# A minibinder against a Bacillota rubrerythrin domain protein

The target is a rubrerythrin diiron-binding domain-containing protein from Bacillota, and the starting design is a 75-residue helical minibinder. All structures and binding outcomes here are computational estimates, and none has been measured.

Target sequence: MEYKNNQMSNNEMLQMSIEGVRKAVQGEREDELFYDYLISEAPTDEQKQIITAIRDDERRHNRLFRRIYQDFTGIEIPRSDEEEKFEVPESYIDGIKKALFGELAAVERYRAIRRGLPRGVFYRDILFDIITDELKHASKYNYLFTLNSVTNTGEMGKDTSNFTPDDWVSYITPLVDRALAESKEGINPEHLYQEFILSGVLVGLGKQPQEAIEQVEDWEKTGTSKLLAKSKMSRHFNYLQDI

Starting design: NISLFQFSQPAFMLLQLLEQHADDDDDDEDFDPLLKAVKDFMEPIMNDDDITDEEAEKRLDDILNSEPFQRFLRR

The binder lays its first two helices against a helical face of the target. In helix 1, F5, F12 and L15 rest against target T146, S139 and L104/A138 respectively. Binder Q16 hydrogen-bonds to target S139, and binder E19 forms a salt bridge with target K136. In the following loop, D23 lies against target F128.

In helix 2, F31 leans on target R111, D32 pairs with target R111 and R115, and K39 pairs with target E108. Binder L35, M42 and M46 cover a largely hydrophobic stretch including target L100, F101, L104 and V107.

Each step alters the working design, the best one so far, and is compared with it. Substitutions always refer to the binder.

## Helix 1 and the acidic loop

Step 1, S8G+L15I, is predicted to diminish binding. S8 only grazes target N142 and T146, whereas G8 makes a backbone hydrogen bond to N142. I15 keeps the leucine's contact with target A138 but trades L104 for S139, and binder F5 loses target T146. The β-branched isoleucine may reach the hydrophobic L104 less easily, though the substitutions are not tested separately.

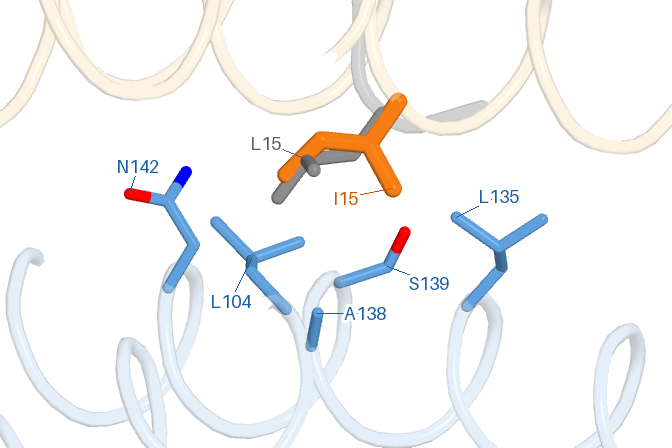
L15I near target L104, A138 and S139, with the old side chain gray, the new one orange and target residues blue. The close-ups each come from a single predicted structure, whose polar contacts are dashed; the text follows the consensus of the predictions, so the two can differ.

Step 2, S8G+D24P, leaves the prediction about level. G8 again bonds to target N142. Where D24 only brushes target F128, P24 sits against the ring and makes a backbone hydrogen bond to target R114. The pose shifts and binder F7 meets target F145, but the added contacts bring no net gain, so the starting design remains the working design.

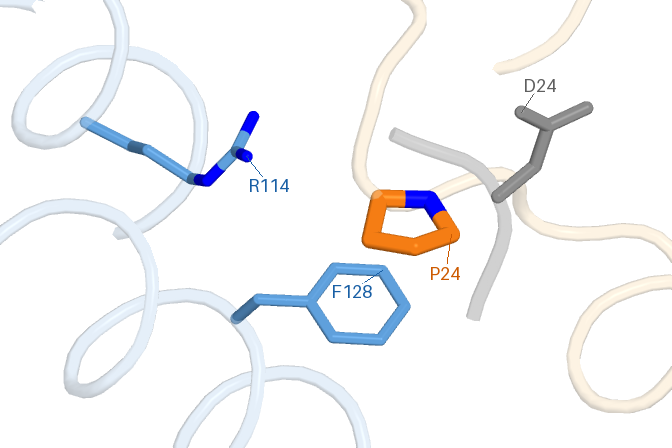
D24P beside target R114 and F128.

## Helix 2 and positions away from the contact face

With K36Y+F72I+R75M in step 3, the modelled interface deteriorates sharply, and the binder can no longer be placed reliably. None of the original residues, in helix 2, helix 4 and the tail, has a steady target contact, so contacts do not explain the result. An effect on the binder's own fold is possible.

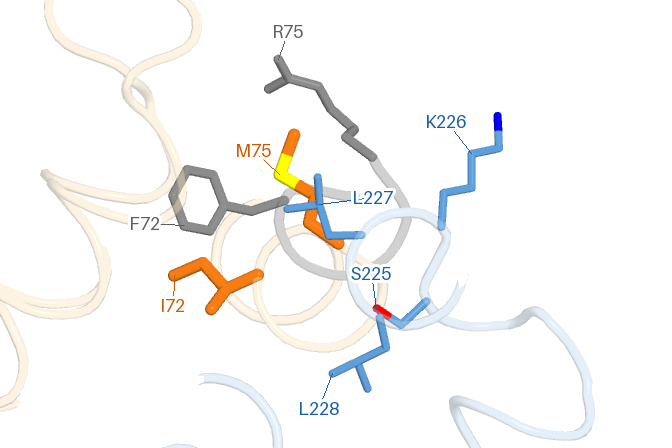
F72I and R75M laid onto the earlier design's pose, with target S225, K226, L227 and L228.

Step 4, F31T+K39M, brings a large predicted loss, with no dependable pose. Threonine offers much less surface than the F31 ring that lies against target R111. Methionine could still reach target L104, but it cannot replace the lysine's salt bridge with target E108. Either change could contribute.

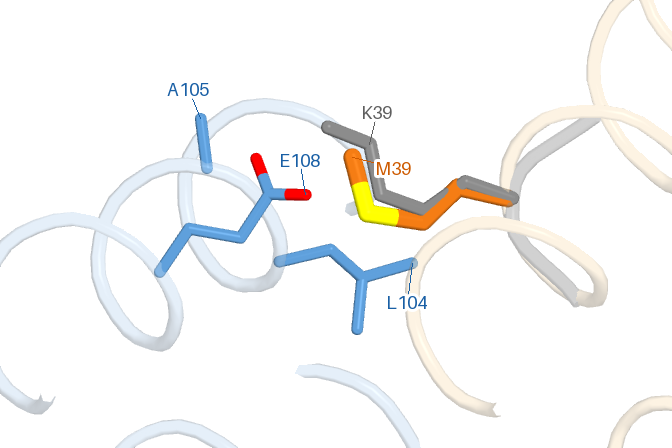
K39M laid onto the earlier design's pose, near target L104, A105 and E108.

L14D+D25Y, step 5, comes out far behind in the prediction, and its placement is uncertain. L14 has no steady target contact and D25 only skims target R114, so little direct contact is at stake. Aspartate is a poor helix former, and putting its charge in place of a leucine may unsettle helix 1.

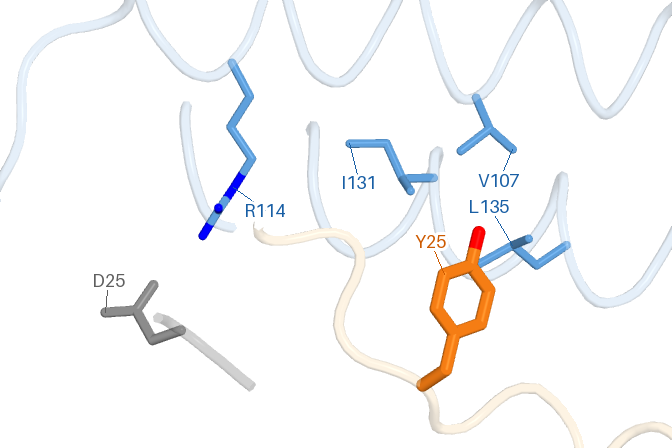
D25Y laid onto the earlier design's pose, with target V107, R114, I131 and L135.

Step 6 combines D28E+F31V+E43M for a large predicted loss, again without a reliable pose. In the working design, D28 grazes target R111, F31 rests on it, and E43 lies against target F101. As in step 4, a small β-branched residue replaces the ring at 31, which makes that change a suspect without isolating it. The starting design still stands.

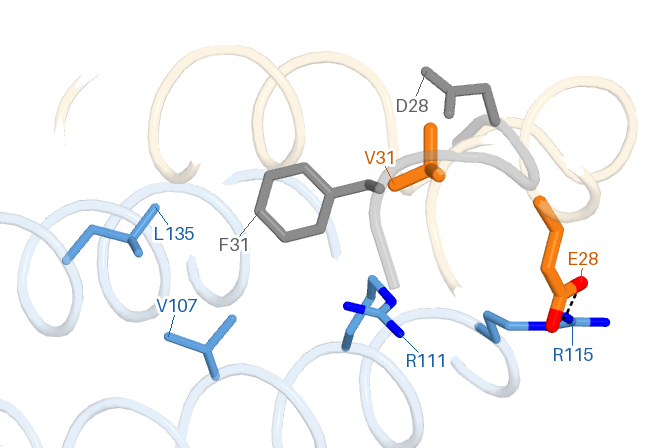
F31V and D28E, with target V107, R111, R115 and L135.

## Around target F128, L135 and S139

Step 7, F12N+D24P, is predicted to boost binding, and both substitutions enter the working design. N12 makes only light contact with target S139 and N142, where F12 pressed against S139. P24 again covers target F128 and bonds through its backbone to target R114, while binder F31 gains target L135. Proline plausibly suits the aromatic surface better than aspartate, and asparagine may suit the polar patch. Since D24P also appears in the level step 2, it cannot take the credit alone.

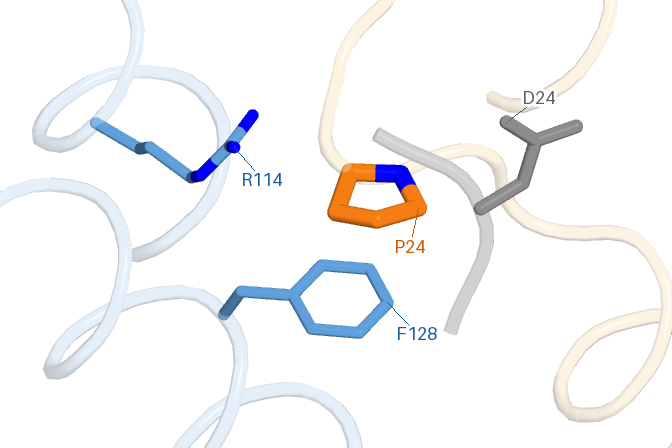
D24P with target R114 and F128.

In step 8, L4P+F31Y comes out behind in the prediction. P4 loses the leucine's contact with target F145. Y31 keeps target R111 but gives up V107 and L135, which F31 reaches in this working design. Binder L15 gains target N142, and binder E19 loses target T132. Reduced hydrophobic contact at both substituted sites may account for the loss, and the pair is dropped.

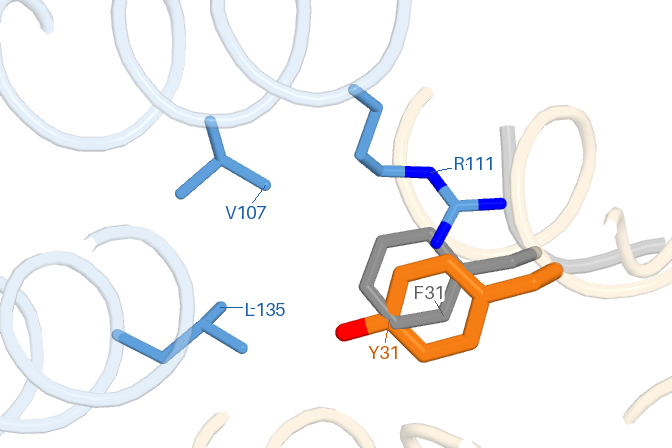
F31Y near target V107, R111 and L135.

The modelled interface improves with P10I+A22L+E43Q in step 9, and all three are carried forward. L22 keeps the alanine's contact with target F128 and extends to T132, plausibly filling the space better. Position 10 has no steady target contact before or after, though removing a proline may steady helix 1. Q43 touches target F101 more lightly than E43 does.

Contacts also rearrange elsewhere: binder E19 gains a hydrogen bond to target S139, while binder F31 loses target L135. No single substitution can be credited.

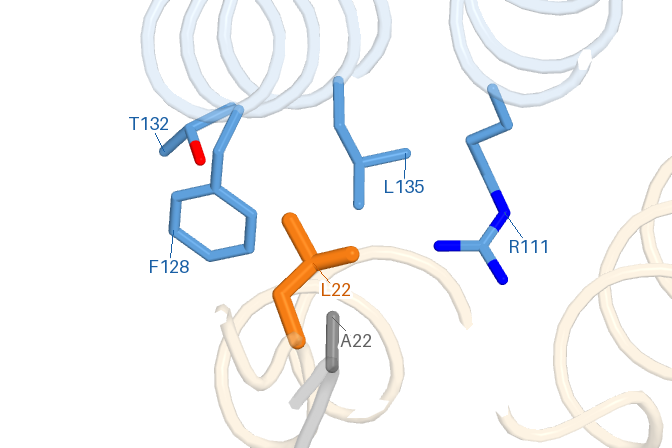
A22L among target R111, F128, T132 and L135.

Step 10, E19Q+F31Y, makes little predicted difference and is not kept. Q19 retains target L135 and the hydrogen bond to S139 but leaves K136, suggesting that the charge at 19 is dispensable. Y31 rests on target R111 just as F31 does. Unlike in step 8, the phenylalanine here has no other contacts to lose, which may explain the milder result.

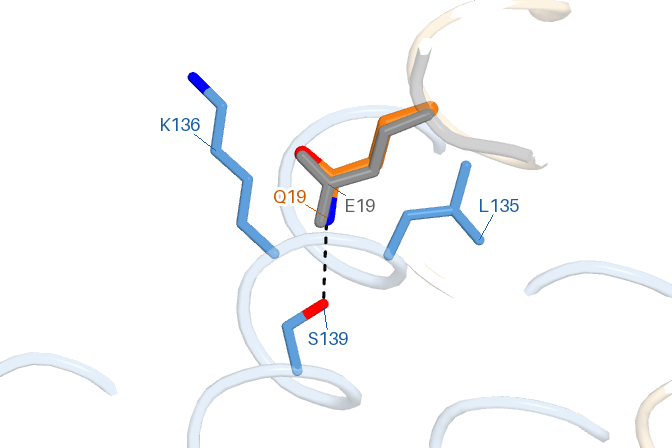
E19Q with target L135, K136 and S139, the old binder laid onto the new pose.

## The charged patches and target F101

Step 11, L18P+D23G+D32S, is predicted to diminish binding greatly and yields no trustworthy pose. L18 and D23 make only glancing contact with target L135 and F128 respectively, but D32 forms salt bridges with target R111 and R115. Serine cannot match that charge, and a proline within helix 1 may also break the helix. The two effects cannot be separated.

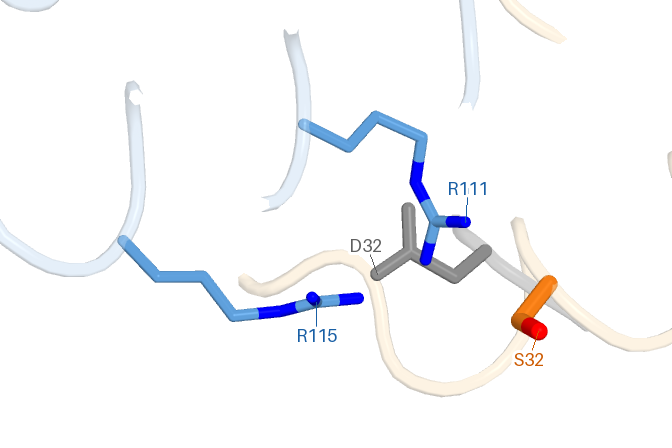
D32S beside target R111 and R115.

For L35A+K39Q, step 12, the result is a predicted loss. Alanine appears too short to keep the leucine's contacts with target V107 and E108. Q39 still meets target L104 but loses E108, including the salt bridge. Both substitutions thus loosen contact around the same glutamate, and neither is kept.

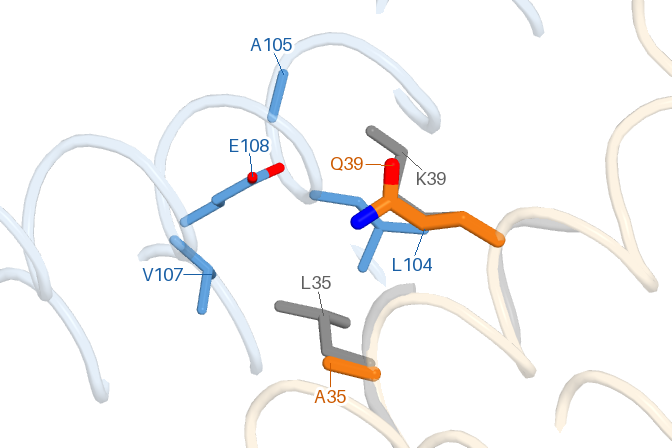
L35A and K39Q near target L104, A105, V107 and E108.

Step 13, M42L+P44K, comes out ahead in the prediction and becomes the working design. M42 spans target L100, F101 and L104, while L42 touches only F101. Position 44 has no steady target contact in either form. Helix 1 also resettles, with L4 gaining target S149, F7 gaining target F145 and L15 trading target N142 for A138. Contacts at the substituted sites do not explain the gain, but replacing a proline may give helix 2 a more regular shape.

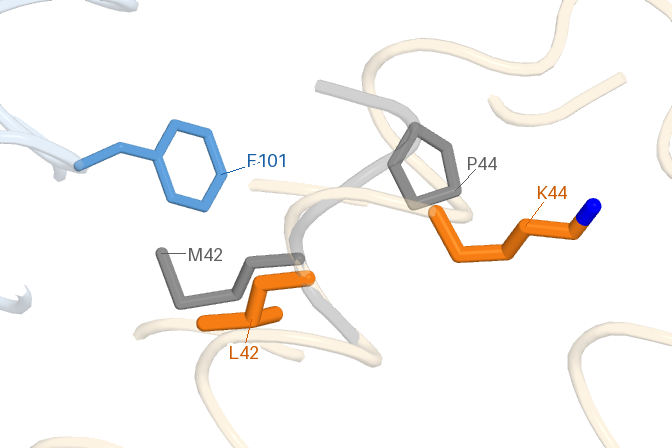
M42L and P44K with target F101, the old binder laid onto the new pose.

With K39H+L73K in step 14, the modelled interface holds about even, and the working design stays as it is. H39 exchanges the salt bridge to target E108 for a hydrogen bond, keeps L104, and adds F101 and A105. This broader contact may compensate for the lost charge pairing. Position 73, in helix 4, has no steady target contact either way.

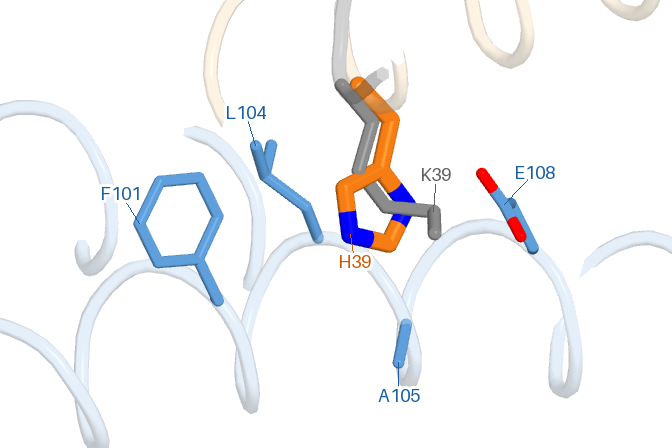
K39H among target F101, L104, A105 and E108.

## The R111 edge and helix 1

Step 15, D26N+F31M+L64D, gives a large predicted loss and is discarded. N26 loses the aspartate's slight contact with target R111, while M31 still lies against that arginine. The pose shifts: binder D28 gains a backbone hydrogen bond to target R111, but binder L4 leaves target F145 and S149, and binder E19 loses its bond to target S139. Position 64 in helix 3 has no steady target contact, so a charge there may act by disturbing the binder's fold.

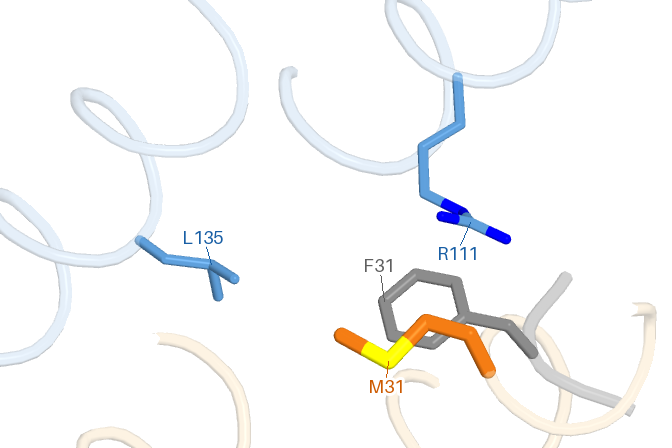
F31M near target R111 and L135.

Step 16, L4P+Q6L+E19L, yields a predicted gain, and all three are kept. Unlike in step 8, P4 preserves the leucine's contacts, here with target F145 and S149. Position 6 makes no steady target contact before or after. L19 gives up the hydrogen bond to target S139 but stays against L135, a hydrophobic partner that may favor leucine over glutamate. The individual contributions remain unresolved.

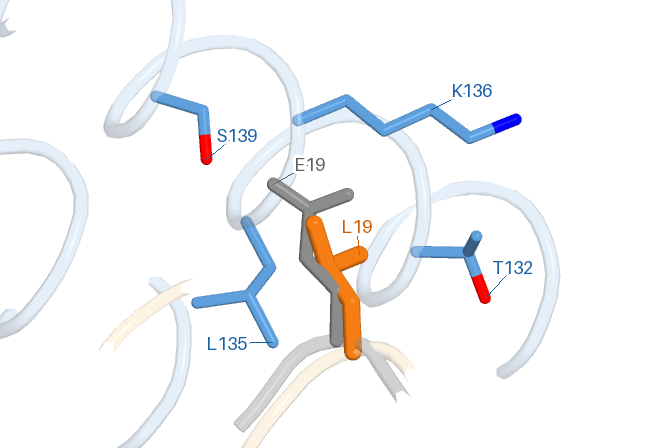
E19L with target T132, L135, K136 and S139.

## The resulting complex

The step 16 design is the best overall. It comes out far ahead of the start in the prediction, with a confidently modelled interface. It carries L4P+Q6L+P10I+F12N+E19L+A22L+D24P+M42L+E43Q+P44K.

Final design: NISPFLFSQIANMLLQLLLQHLDPDDDDEDFDPLLKAVKDFLQKIMNDDDITDEEAEKRLDDILNSEPFQRFLRR

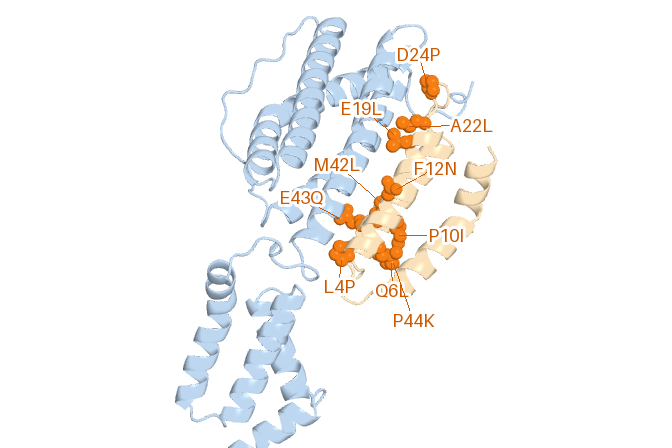
The whole final complex, with the target pale blue, the binder pale orange and side chains that differ from the start as orange spheres.

## What the target wants from a binder

The predictions favor nonpolar side chains along helix 1 and the loop. Binder P4 and F7 meet target F145, L15 meets target L104 and A138, and L18, L19, L22 and P24 cover the patch around target L135 and F128. A small polar S8 supplies hydrogen bonds to target N142 and T146.

Across the loop and helix 2, they favor complementary charge. Binder D27 pairs with target R114, R119 and R124, and D32 with target R111 and R115. Position 39 suits a residue that bonds to target E108, either lysine or, apparently, histidine. Around these belong an aromatic ring at 31 against target R111, leucine at 35 against target V107, and L42 and M46 against target F101. Binder E29 remains near target E2, an untested like-charge pairing.

The predictions disfavor combinations that shrink 31 or 35, neutralize 32, put proline at 18, or replace L14 or L64 with aspartate. Because every step changes several residues, these are tendencies, and even positions without target contacts deserve care.